The binder covered a largely β-strand surface of a DUF2283 domain-containing protein from Methanosphaera, where nonpolar side chains lay among acidic ones, with loops and part of a helix alongside. Every structure and effect described here was predicted by computation, and none was measured.

Target sequence: MDKYDYDIDVDAFVLRKSEYNYAYSIDITSEIIIDVDDKKNLIGIEFLDASKVLNVNPEVLVRPKKIIAEIKSRNDGINLIMKFEFDNLIREIDTPISTMFNNNEALIVTE

Starting binder, a nanobody (VHH): QLQLVESGGGLVQAGGSLRLSCTASGRTRYMGWFRQGPGKEREFVALIKVSSGKTYYADSVKGRFTISRDNAKNTLYLQMNSLKSEDTAVYYCAAADSLLSLLGEADYWGKGTRVTVSS

Residues are numbered sequentially along each chain, not by an antibody scheme. Every mutation was made in the binder, and each mutant was compared with the current lead, initially the starting nanobody.

## Mutant 1: L99→M

L99→M was predicted to weaken binding greatly. The leucine had rested against target V14, E46 and L48, with a backbone hydrogen bond to E46. With methionine, the binder could not be placed reliably. A longer, more flexible side chain may fit these strands less well than branched leucine, even though both are nonpolar.

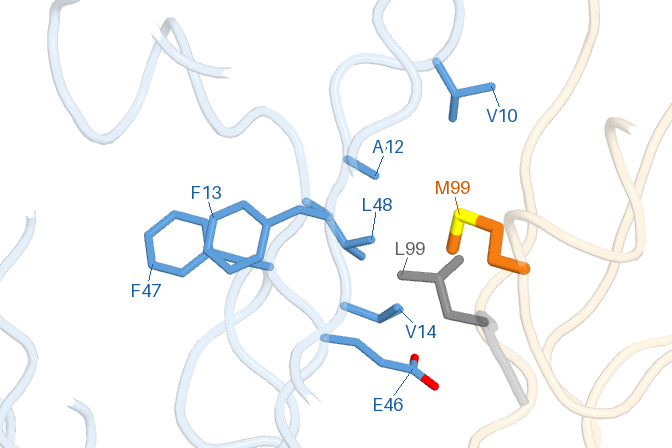
L99→M near target V14, E46 and L48, with the old side chain in gray, the new one in orange and target residues in blue. Only one of the repeated predictions is pictured each time, with dashes for its possible hydrogen bonds; the text goes by what most predictions agree on, which may be fewer bonds.

## Mutant 2: D97→V

Predicted binding weakened with D97→V. The aspartate had made a backbone hydrogen bond to Y22, in a target loop. Valine could in principle keep such a bond, but the modelled complex was too uncertain to show what had changed.

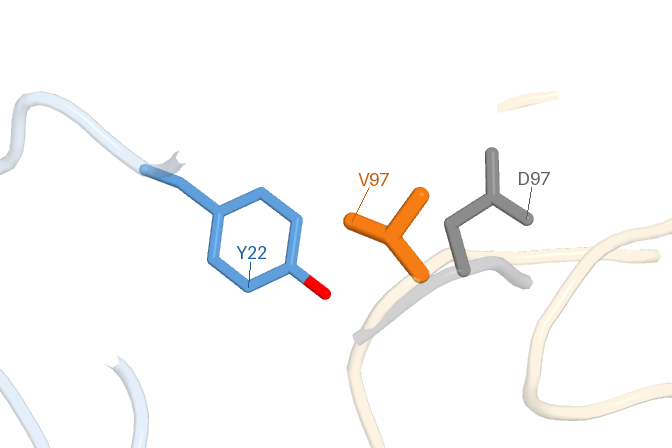
D97→V beside target Y22.

## Mutant 3: L103→R

The L103→R mutant was predicted to bind far more weakly. Leucine had lain against target D7 and V10, whereas arginine gave no dependable binding arrangement. Despite the nearby aspartate, a long, charged side chain was probably hard to accommodate beside the valine.

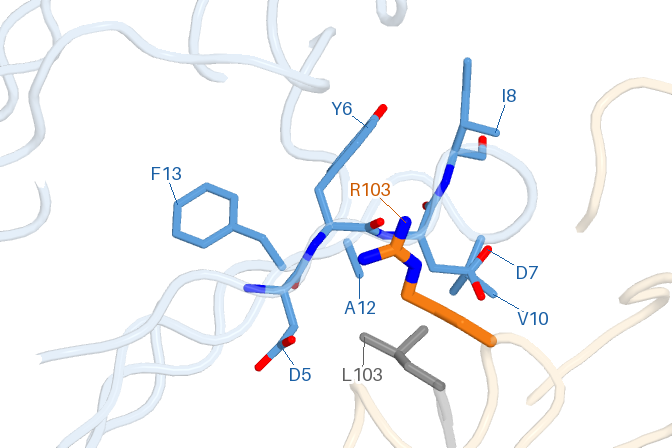
L103→R laid onto the current lead's pose, near target D7, V10 and A12.

## Mutant 4: L99→G

A large loss of predicted binding followed L99→G. Glycine removed the side chain that had met target V14, E46 and L48, and the binder's placement became uncertain. Lost nonpolar packing and a more flexible loop could both have contributed.

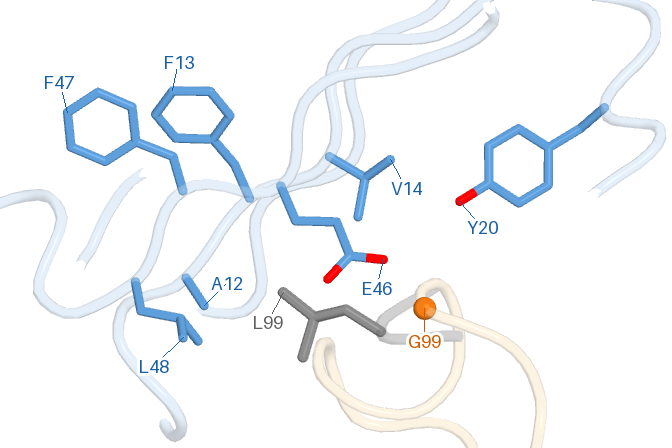
L99→G overlaid on the current lead's pose, with target V14, E46 and L48.

## Mutant 5: K49→R

K49→R was predicted to weaken binding. The lysine had formed a salt bridge with target D27, and the mutant yielded no trustworthy model of its contacts. Arginine kept the positive charge, which suggests that the size and shape of the charged group mattered too.

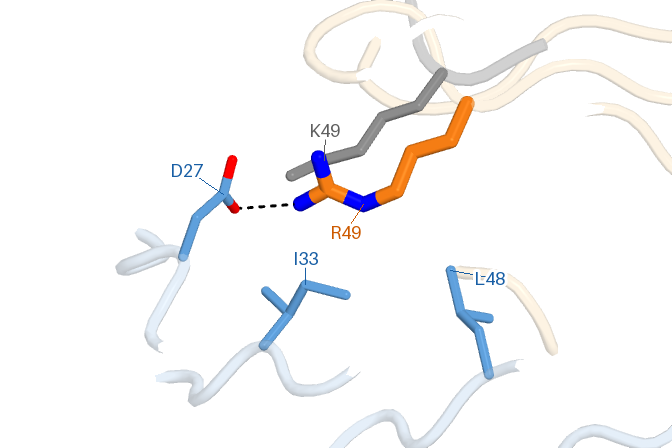
K49→R with target D27, I33 and L48.

## Mutant 6: Y30→F

Y30→F was predicted to strengthen binding, and this mutant became the current lead. Tyrosine had donated a hydrogen bond to target E46, while phenylalanine only grazed target I33, E46 and L48. A hydroxyl group must give up contact with water to enter an interface, and in these partly nonpolar surroundings its hydrogen bond may not have repaid that cost.

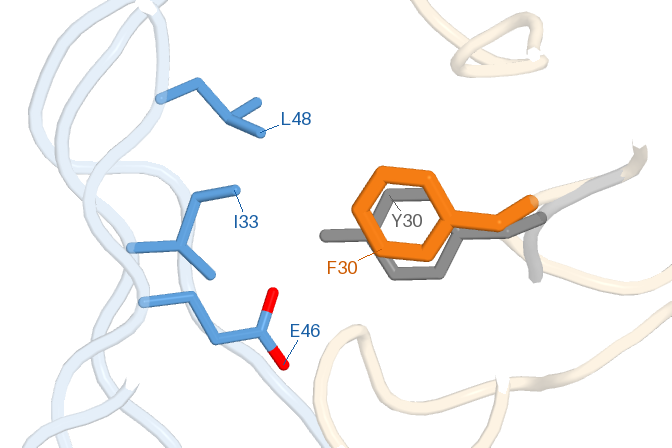
Y30→F near target I33, E46 and L48.

## Mutant 7: L99→N

With L99→N, modelled binding was much weaker. The leucine's contacts with target V14, E46 and L48 gave way to an uncertain complex. Asparagine is close to leucine in size, but its polar amide was probably a poor partner for the target's valine and leucine.

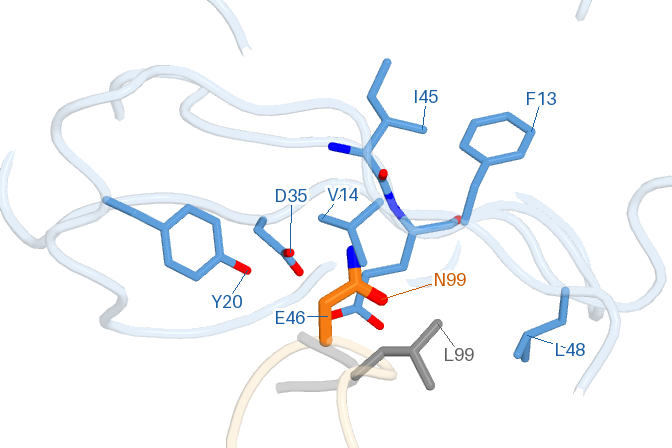
L99→N placed on the current lead's pose, near target V14, E46 and L48.

## Mutant 8: D97→M

The prediction for D97→M was weaker binding. Like the aspartate, methionine touched target Y22 and made a backbone hydrogen bond to it, so the contacts did not explain the loss. Since valine had also done worse, this position may prefer a polar or charged side chain.

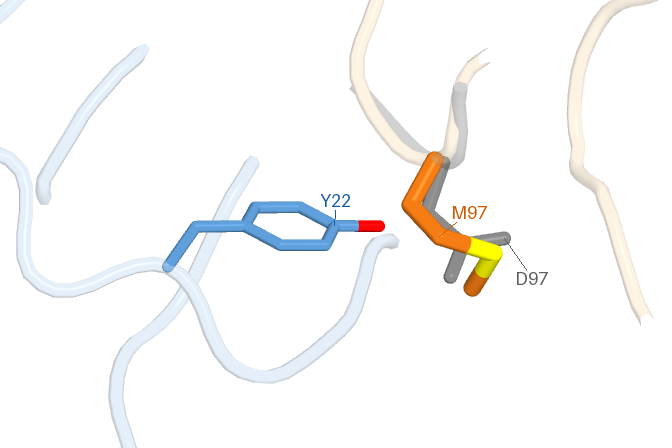
D97→M next to target Y22.

## Mutant 9: F30→G

F30→G sharply weakened predicted binding. The ring had made only light contact with target I33, E46 and L48, yet without it the binder had no reliable placement. Together with the tyrosine result, this suggested that a nonpolar ring was useful here, perhaps by filling space or supporting the binder's own loop.

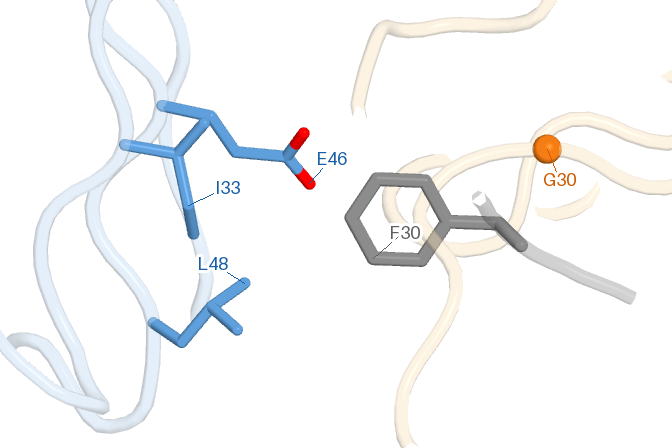
F30→G with target I33, E46 and L48.

## Mutant 10: S51→R

Binding was predicted to weaken with S51→R. Serine had brushed target D27, but arginine found no consistent partner on the target. Nearby, binder K49 gained a hydrogen bond to the backbone of target S30 and lost its packing against target I33. Placing a positive charge near an acid was thus not enough to produce a salt bridge.

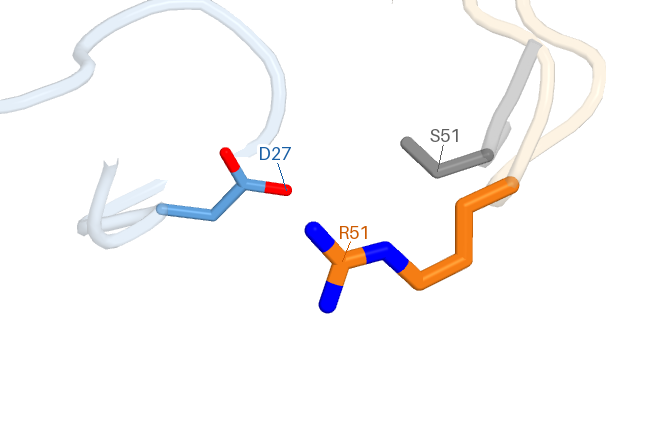
S51→R near target D27.

## Mutant 11: L103→F

L103→F lowered the predicted binding strength. Phenylalanine kept the leucine's contacts with target D7 and V10 and also reached Y6, A12, F13 and V14.

Elsewhere, binder R29 moved from target S25 to Y22, and binder D59 gained a salt bridge with target K52. Target Y22 lost both its backbone hydrogen bond with binder D97 and its packing with binder S98. The larger ring may have shifted the binder, at a cost that outweighed the added contacts.

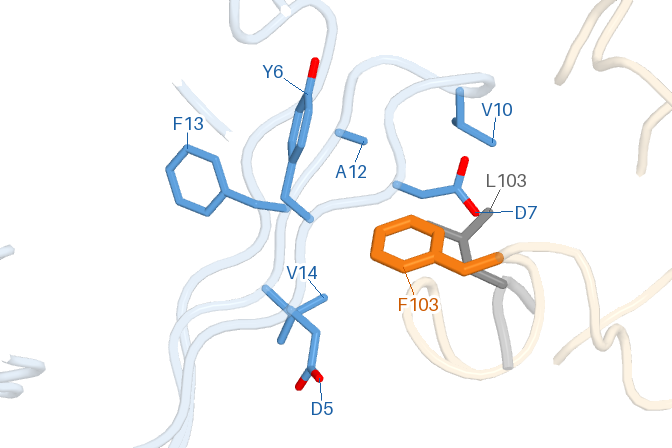
L103→F among target Y6, D7, V10, A12, F13 and V14.

## Mutant 12: Y56→A

Y56→A left predicted binding about the same, and the current lead kept its tyrosine. The ring had leaned on target L48, whereas alanine only skimmed target V10. Binder L100 and L103 also lost contact with target D5 and D7, respectively. These contacts apparently contributed little on balance.

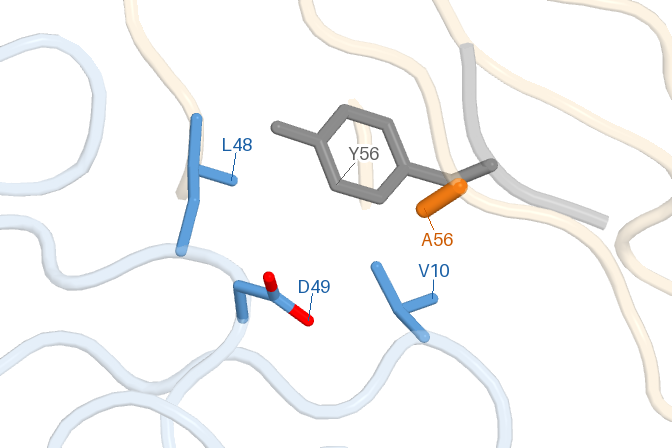
Y56→A with target V10, L48 and D49.

## Mutant 13: L99→K

Much weaker binding was predicted for L99→K. No reliable arrangement replaced the leucine's fit against target V14, E46 and L48. Although E46 offered an opposite charge, lysine would probably have had to bury its own charge among nonpolar groups. With methionine, glycine and asparagine also faring badly, the site appeared to need both leucine's shape and its hydrophobicity.

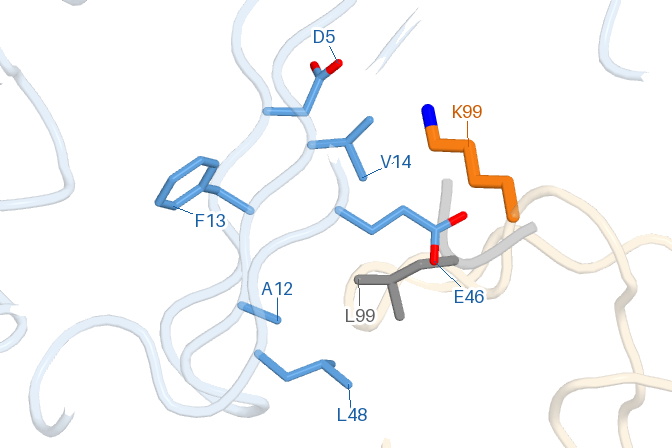
L99→K superimposed on the current lead's pose, beside target V14, E46 and L48.

## Mutant 14: L100→M

L100→M was predicted to weaken binding. Leucine had touched target D5, V14, R16 and Y20, and methionine retained all but D5. As at binder position 99, a branched side chain may have filled the space better than a flexible one.

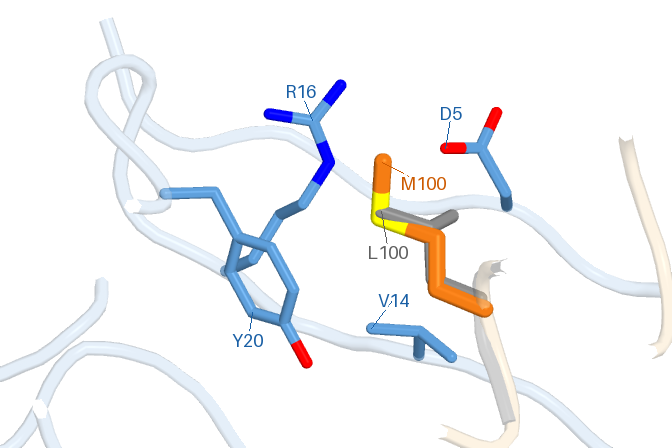
L100→M near target D5, V14, R16 and Y20.

## Mutant 15: S52→D

Predicted binding strengthened with S52→D, which joined Y30→F in the current lead. Serine had made no lasting contact with the target. Aspartate lightly touched target S30, and binder K49 gained a hydrogen bond to that residue's backbone. The aspartate may have helped position the lysine, although the same bond had appeared with S51→R and so did not by itself ensure a gain.

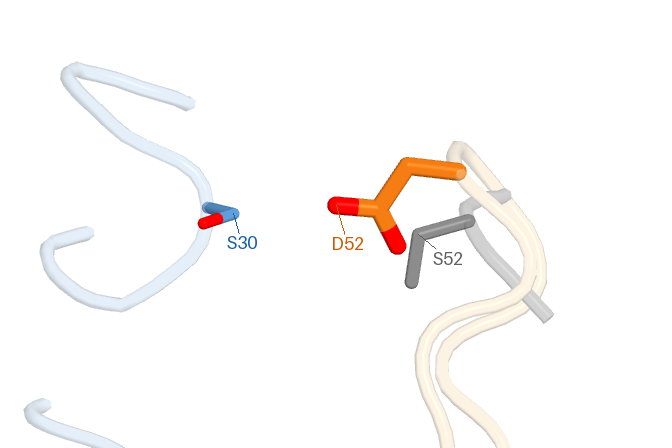
S52→D beside target S30.

## Mutant 16: S98→T

The S98→T mutation was predicted to strengthen binding and was kept. Serine had met target Y22, while threonine lay against both Y20 and Y22. Binder L103 gained contact with target A12, although binder F30 lost contact with target L48 and binder D97 lost its backbone hydrogen bond to target Y22. Threonine's extra methyl group plausibly offered the tyrosines more nonpolar surface.

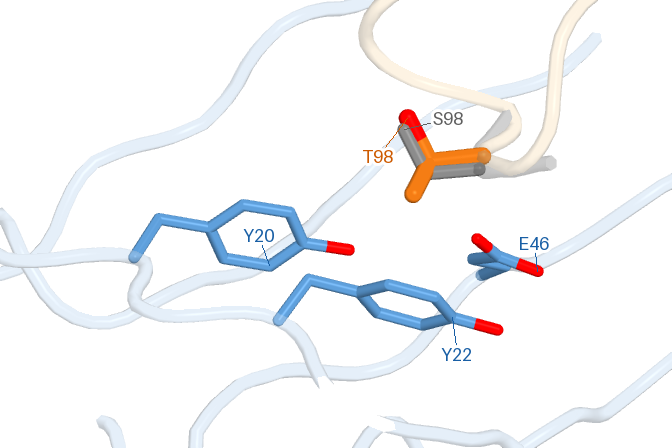
S98→T with target Y20, Y22 and E46.

## The resulting design and its interface

The best design overall combined Y30→F, S52→D and S98→T. It was predicted to bind far more strongly than the starting nanobody, and its interface was modelled with confidence.

Final sequence: QLQLVESGGGLVQAGGSLRLSCTASGRTRFMGWFRQGPGKEREFVALIKVSDGKTYYADSVKGRFTISRDNAKNTLYLQMNSLKSEDTAVYYCAAADTLLSLLGEADYWGKGTRVTVSS

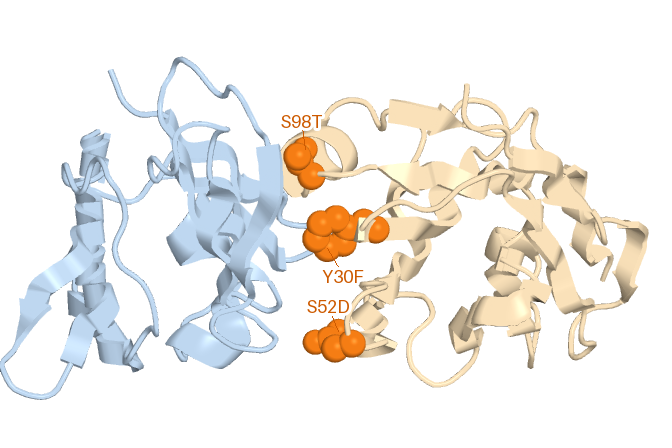
The whole final complex, with the target in pale blue, the binder in pale orange and the side chains from Y30→F, S52→D and S98→T as orange spheres.

Against this target, the predictions favored a core of binder leucines. L99 sat against target A12, V14, E46 and L48, made a backbone hydrogen bond to E46, and tolerated none of the replacements tried. Binder L100 covered target D5, V14, R16 and Y20, while binder L103 covered target D7, V10 and A12.

Around that core, they favored a nonpolar ring at binder position 30 and threonine at 98, facing target Y20 and Y22. Lysine was preferred at 49, where it paired with target D27, and aspartate at 52, where it hydrogen-bonded to target S30 in the final model despite lying near the like charge of D27. Position 56 accepted either tyrosine or alanine.

The predictions argued against methionine at binder positions 99 and 100, glycine at 30 or 99, polar or charged side chains at 99, and nonpolar replacements for D97. They also disfavored a bulky ring at 103 and arginine at 49, 51 or 103, even with acidic target residues close by.